Biochemist: The target is FK506-binding protein 1: MGVTVENISAGDGKTFPQPGDSVTIHYVGTLLDGSKFDSSRDRGTPFVCRIGQGQVIRGWDEGVPQLSIGQKANLICTPDYAYGARGFPPVIPPNSTLKFEVELLKIN

The starting binder is a nanobody: AVQLQASGGGFVQPGGSLRLSCAASGFTSSLYYMNWFRQAPGKEREFVSEIFWAKGSMYYADSVKGRFTISRDNSKNTVYLQMNSLRAEDTATYYCAKRITILRLSDEYEYWGQGTQVTVSS

The two are predicted to dock like this:
């Protein structure tokens, strides 16, 4: 319920991140009305983080491990898997569902 | 390298006004956040205001709402803080900061400017 993975294009179907892995990802984050609030693609540099360790929002920690290398997918994150009742003013209102179009480029 | 330079501080009487500015360098995406923070001696740094560059959406700490206005000038890559109705408790060093993603849960900003002193006293 907290994160839904909607496939866009397949990855290798074999290589999935484990908790503690470093992942390299391109993403575009939007509100449900389509407004962009964050994008590694607009910056021109992929985003790198350790997955499964609370460094990023919960929707990523639980959604990204479901992707194999090369996969593009939408992660639809409910508020409790994103920024919750607080949101992130001024851009993310309270109780916002967020959509991330992610592409898993590399593990470790 | 990205440089953030805060300026415009000074000595002002209660009820007075000051305008701070912070020039930001760089050719980056417009999907970033510029902030003002302040720190008085012996106190922890506190959030003052934030602007989302792409849309100009603004957010303020409760203690400054209605008195302070954050704004931007795209042509100069500069953020401003207009401070009106100043009070003694606004006395602090004011810092500008930049953040390029909100996806990380840490509160660390990636770039910090040097501070500018604001002193409000009779």
């Amino acid at each position: 319920m907290g994160v839904t993975v909607e496939n866009i294009s397949a990855g290798d179907g074999k290589t999935f991140p484990q908790p503690g892995d470093s992942v390299t990802i391109h993403y575009v984050g939007t509100l449900l009305d389509g407004s962009k609030f964050d994008s590694s693609r607009d910056r021109g540099t992929p985003f790198v983080c350790r997955i499964g360790q609370g460094q990023v929002i919960r929707g990523w920690d639980e959604g990204v491990p479901q992707l194999s290398i090369g996969q593009k997918a939408n992660l639809i994150c409910t508020p409790d898997y994103a920024y919750g009742a607080r949101g992130f003013p001024p851009v993310i209102p309270p109780n916002s569902t967020l959509k991330f179009e992610v592409e898993l480029l590399k593990i470790n | 390298a990205v440089q953030l330079q805060a300026s415009g501080g000074g000595f002002v009487q209660p009820g007075g006004s000051l305008r701070l500015s912070c020039a930001a360098s760089g050719f980056t995406s417009s999907l970033y956040y510029m902030n003002w923070f302040r720190q008085a001696p012996g106190k922890e740094r506190e959030f003052v205001s934030e602007i989302f560059w792409a849309k100009g959406s603004m957010y303020y700490a409760d203690s400054v709402k209605g008195r302070f206005t954050i704004s931007r000038d795209n042509s100069k890559n500069t953020v401003y803080l207009q401070m009106n109705s100043l009070r003694a408790e606004d006395t602090a060093t004011y810092y500008c900061a930049k953040r390029i993603t909100i996806l990380r849960l840490s509160d660390e900003y990636e770039y910090w400017g040097q501070g500018t002193q604001v002193t409000v006293s009779s």

How does it sit, numbering each chain sequentially rather than by an antibody scheme?

Structural biologist: All structures and outcomes here are computed predictions, with no binding measurements behind them. CDR3 reaches into a largely hydrophobic pocket, placing binder L103 against target Y27, F47, V56, I57, W60 and F100. CDR1 lies along the target's stretch from K36 to R43, while CDR2 meets target F37 and the loop around P90.

Biochemist: The first trial changes binder S to G at position 29 and L to T at position 31. What happens?

Structural biologist: The serine rests on target D42 and R43, the leucine on K36, D38, S39 and D42. The predicted effect is positive, making this the baseline. The glycine only grazes D42, while the threonine hydrogen-bonds to D42 and the S39 backbone. The binder backbone at 30 and 31 also bonds to D42. Glycine's flexibility may help the loop settle, but this trial cannot separate the mutations.

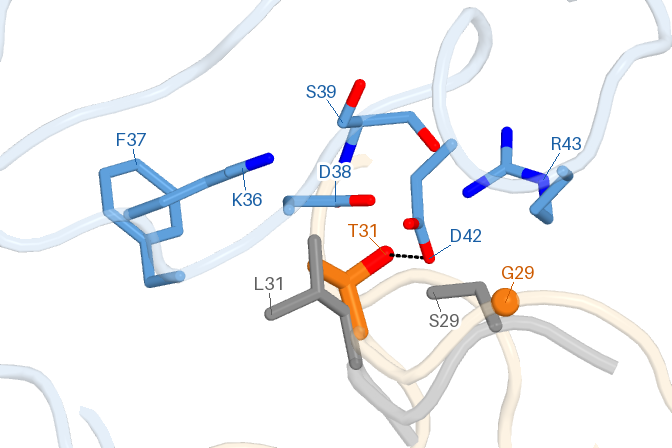
Positions 29 (S to G) and 31 (L to T) near target S39, D42 and R43, with old side chains gray, new ones orange and target residues blue. Here and below, any dashes link polar atoms that lie close in one sampled model; the text goes by what most predictions agree on, which may be fewer bonds.

Biochemist: What about T to D at position 31, with R to L at position 99?

Structural biologist: The threonine makes those hydrogen bonds, and the arginine leans on target F88. This variant is predicted to bind far worse, with no reliable placement. Aspartate might be repelled by target D38 and D42, though losing the arginine could also matter.

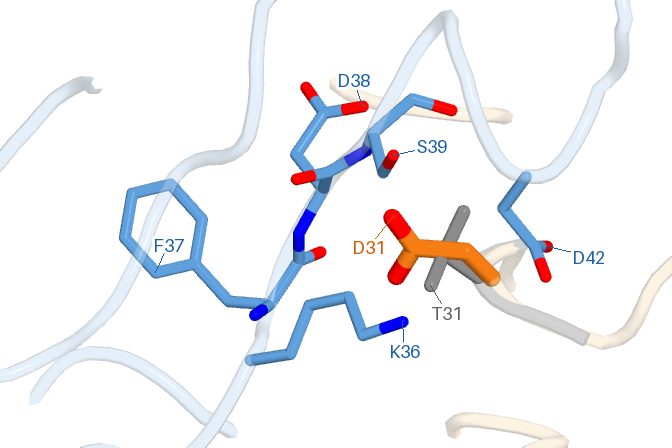
T to D at position 31 near target D38 and D42, with the variant laid onto the baseline pose.

Biochemist: And L to Y at position 103, plus R to Y at position 104?

Structural biologist: The leucine fills the pocket; the arginine lies on target F47 and bonds to the V48 backbone. The modelled interface deteriorates. Binder Y103 retains only F47, while Y104 meets target V56, I57 and the Q55 backbone. Tyrosine may be too bulky or polar for the leucine's place.

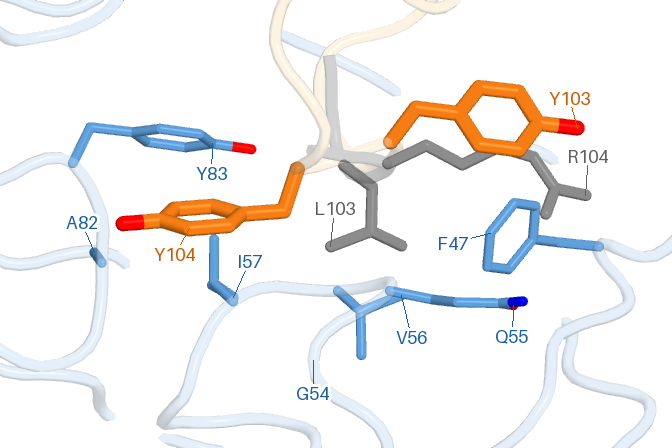
Positions 103 (L to Y) and 104 (R to Y) near target F47, Q55, V56 and I57.

Biochemist: How about F to R at position 52 and I to L at position 100?

Structural biologist: The phenylalanine touches target F37 and V91, and the isoleucine touches R43. The predicted effect is strongly negative, leaving no dependable pose. A charge on that hydrophobic patch is a plausible cause, though neither mutation is isolated.

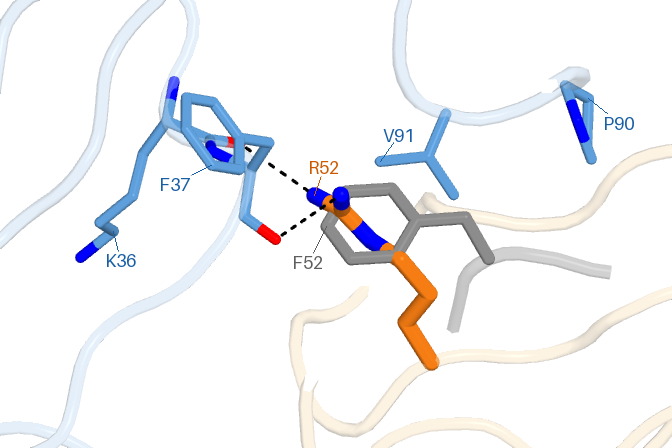
F to R at position 52 near target F37 and V91.

Biochemist: Next comes I to N at position 102, with R to V at position 104.

Structural biologist: The isoleucine nestles among target F37, Y83, F88 and I92, with the arginine on F47. The modelled interface deteriorates sharply, and the pose changes. The asparagine bonds to target Y27, while the valine enters the pocket by W60. A polar amide probably suits the isoleucine's site poorly.

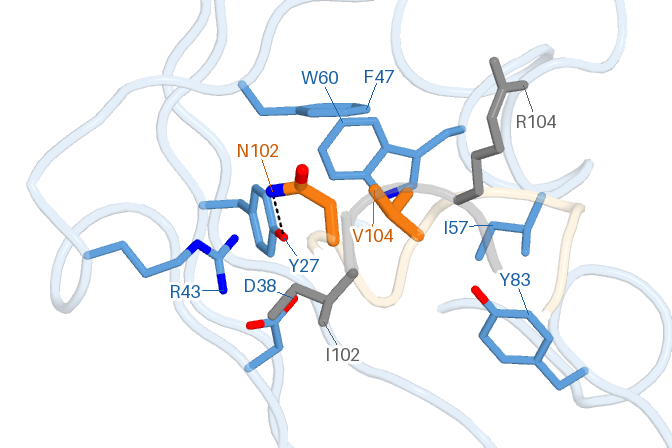
Positions 102 (I to N) and 104 (R to V) near target Y27, F47 and W60, with the old binder laid onto the new pose.

Biochemist: What does Y to F at position 33 do?

Structural biologist: The tyrosine bonds to the target's F37 backbone and touches V91. Predicted binding is about the same. Phenylalanine contacts P90 and V91 but loses that bond, and CDR1's bonds to target D42 also go. The hydroxyl appears dispensable, but the baseline stays.

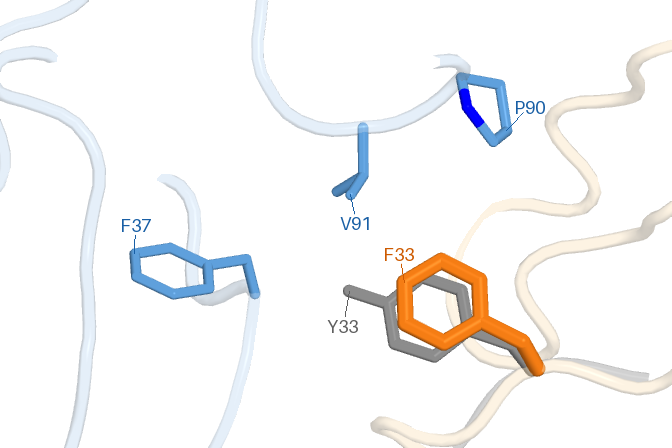
Y to F at position 33 near target F37, P90 and V91.

Biochemist: And M to T at position 58, with R to Y at position 104?

Structural biologist: The methionine only brushes target P90; the arginine engages F47 and V48. The predicted effect is neutral, so neither mutation is kept. Threonine remains peripheral, while tyrosine preserves the arginine's contacts and adds V56, which may explain the tolerance.

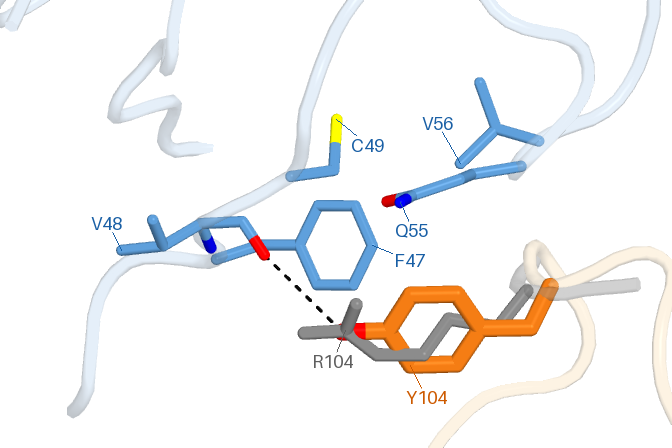
R to Y at position 104 near target F47, V48 and V56.

Biochemist: What follows from E to F at position 50 and I to L at position 102?

Structural biologist: The glutamate rests on target P90, and the isoleucine occupies its aromatic niche. The pair is predicted to bind much worse. Phenylalanine contacts target F88, P90 and V91, but leucine loses packing against F37 and Y83, and binder S57 leaves P90. Either altered branching or crowding by the new ring could be responsible.

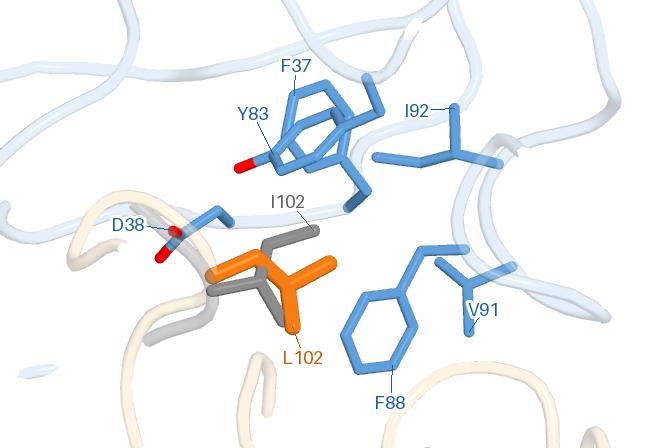
I to L at position 102 near target F37, Y83, F88 and I92.

Biochemist: How does S to F at position 30 fare?

Structural biologist: The serine's backbone bonds to target D42. The predicted effect is negative. Phenylalanine keeps that bond and adds packing against D42, so the contacts don't explain the result.

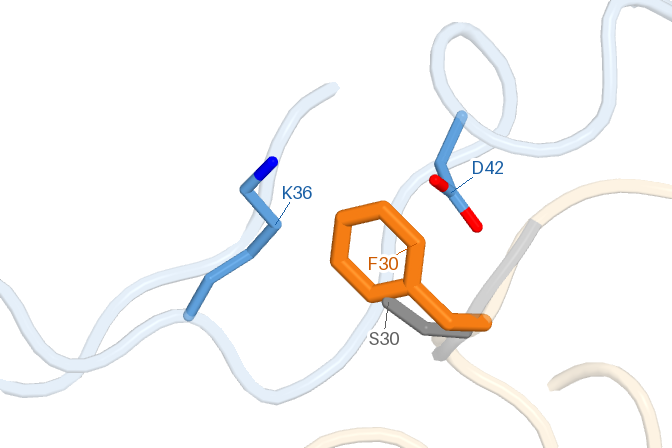
S to F at position 30 near target K36 and D42.

Biochemist: And F to V at position 52, alone?

Structural biologist: The ring lies against target F37 and V91. The modelled interface deteriorates severely, and no trustworthy pose emerges. Valine is hydrophobic too, so this site probably needs the ring's size or shape.

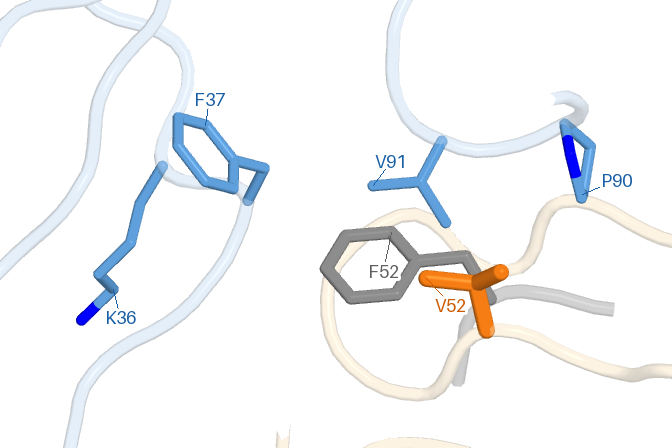
F to V at position 52 near target F37 and V91.

Biochemist: What about T to W at position 28 with T to Q at position 101?

Structural biologist: Binder T28 bonds to the target's R43 backbone, and T101 to target Y27 and D38. This variant is predicted to bind far worse and cannot be placed reliably. Either larger side chain might disrupt a close polar fit.

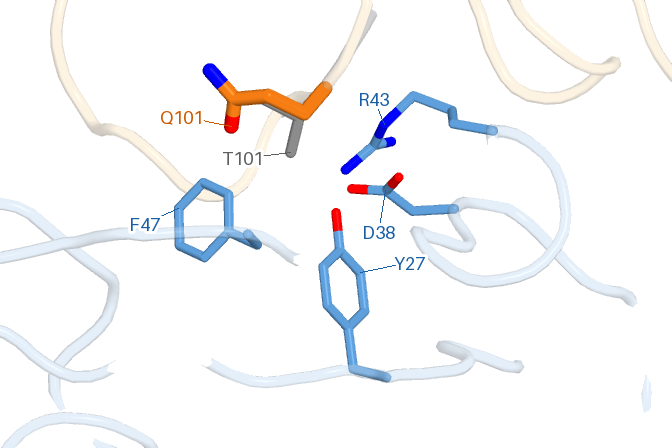
T to Q at position 101 near target Y27 and D38.

Biochemist: Next is K to R at position 55, with E to D at position 110.

Structural biologist: The lysine bonds to target S35; the glutamate has no consistent partner on the target. The modelled interface improves, and both mutations join the baseline. Arginine bonds to the target's K36 backbone, while aspartate remains unengaged. The new bond may help, but an indirect effect from position 110 is possible.

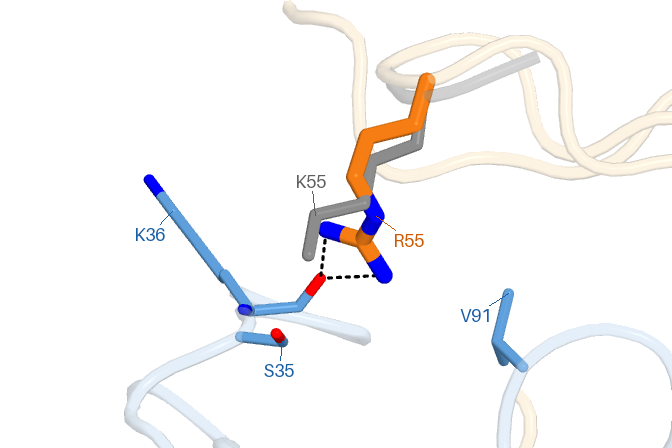
K to R at position 55 near target S35 and K36.

Biochemist: What does I to W at position 102 do?

Structural biologist: The isoleucine still sits among target F37, Y83, F88 and I92. The predicted effect is strongly negative, without a credible pose. Tryptophan is probably too large for that niche.

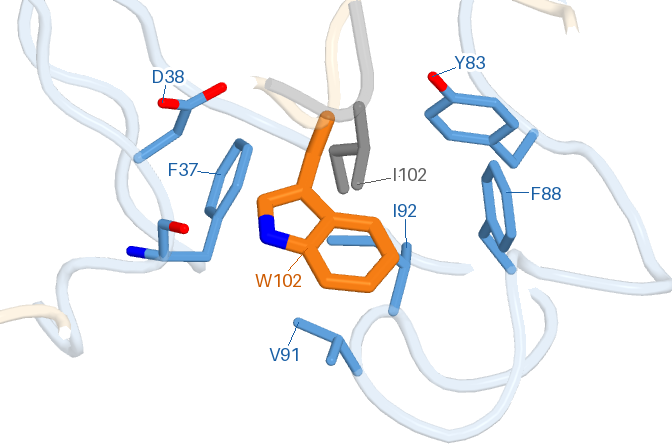
I to W at position 102 near target F37, Y83, F88 and I92.

Biochemist: And T to L at position 31, restoring the starting residue?

Structural biologist: The threonine touches target K36 and D38 and bonds to S39 and D42. The leucine variant is predicted to bind better and becomes the baseline. It packs along that same stretch and retains the backbone bond to D42. Packing may outweigh the hydroxyl's bonds here, which hints that glycine drove the first trial's gain.

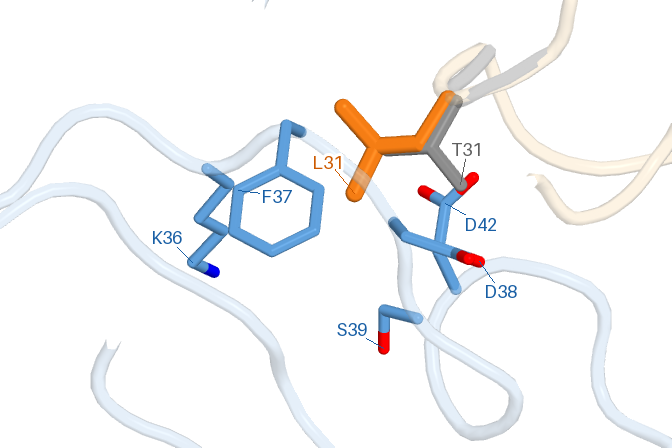
T to L at position 31 near target K36, D38, S39 and D42.

Biochemist: How about R to F at position 104?

Structural biologist: The arginine lies on target F47 and bonds to the V48 backbone. The modelled interface deteriorates. Phenylalanine touches target F47, C49, Q55 and V56, but the V48 bond disappears, as do CDR1's backbone bonds to D42. Extra packing apparently cannot replace them.

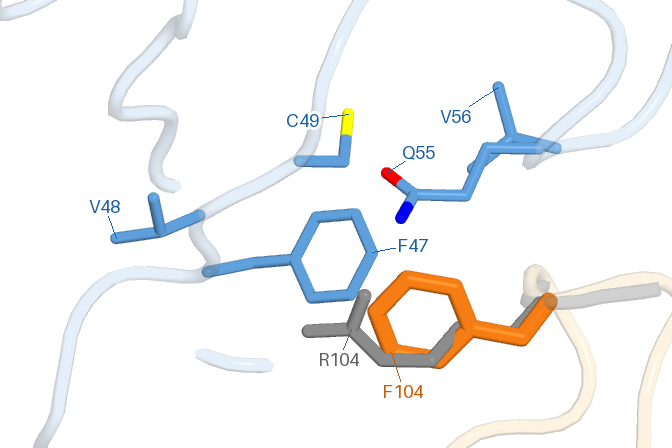
R to F at position 104 near target F47, V48, C49 and V56.

Biochemist: What if L to T at position 31 comes with A to L at position 54?

Structural biologist: Binder L31 covers target K36, D38, S39 and D42; the alanine makes no lasting contact. Predicted binding is essentially unchanged, so the baseline stands. Threonine regains its hydrogen bonds, and the new leucine reaches target K36, perhaps offsetting the loss of L31.

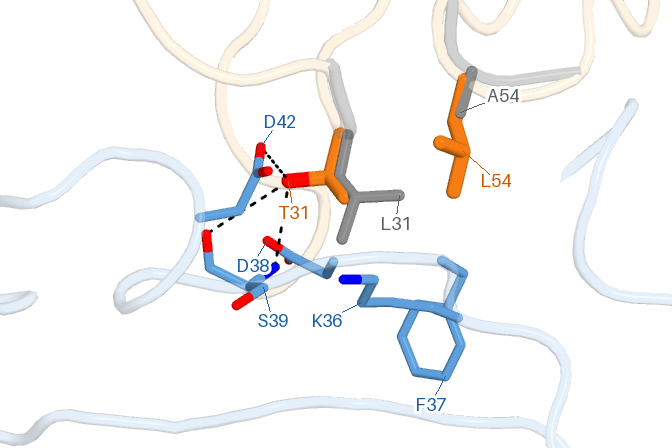
Positions 31 (L to T) and 54 (A to L) near target K36, S39 and D42.

Biochemist: And R to Y at position 55, with I to V at position 102?

Structural biologist: The arginine bonds to the target's K36 backbone, and the isoleucine fills its niche. The modelled interface holds about level, and neither mutation is kept. Tyrosine maintains the K36 bond. Valine loses target I92 but keeps F37, Y83 and F88, possibly because it branches like isoleucine.

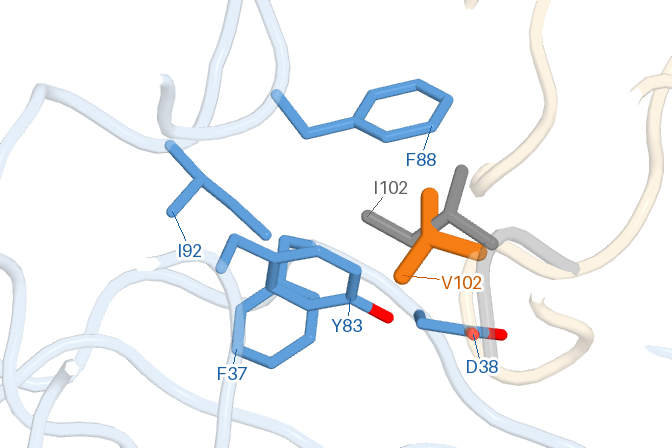
I to V at position 102 near target F37, Y83, F88 and I92.

Biochemist: Which design comes out best overall?

Structural biologist: The one carrying G29, R55 and D110, with L31 restored. It is predicted to bind far better than the start, with moderate confidence in the interface. Its sequence is: AVQLQASGGGFVQPGGSLRLSCAASGFTGSLYYMNWFRQAPGKEREFVSEIFWARGSMYYADSVKGRFTISRDNSKNTVYLQMNSLRAEDTATYYCAKRITILRLSDEYDYWGQGTQVTVSS

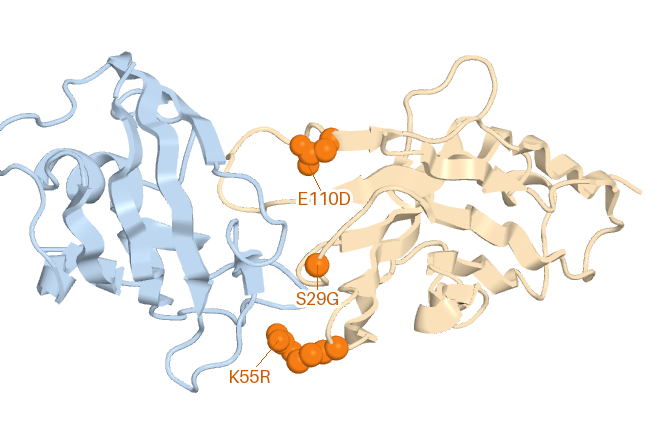
The final complex, with the target pale blue, the binder pale orange and side chains that differ from the start as orange spheres.

Biochemist: So what does this target want from a binder?

Structural biologist: The predictions favor a closely fitted hydrophobic CDR3: leucine at 103 in the pocket, isoleucine or perhaps valine at 102, and L105, never varied here, against target V56 and I57. Beside these, they favor a small hydrogen-bonding threonine at 101 and a residue at 104, such as arginine, that both covers target F47 and bonds to the V48 backbone.

Around the rim, they favor binder phenylalanine at 52, leucine at 31 with glycine at 29, and a residue at 55 that reaches the target's K36 backbone. They argue against valine at 52, tryptophan at 102, and phenylalanine at 30 or 104. Less certainly, since these come from paired mutations, they also discourage aspartate at 31, arginine at 52, asparagine or leucine at 102, and tyrosine at 103.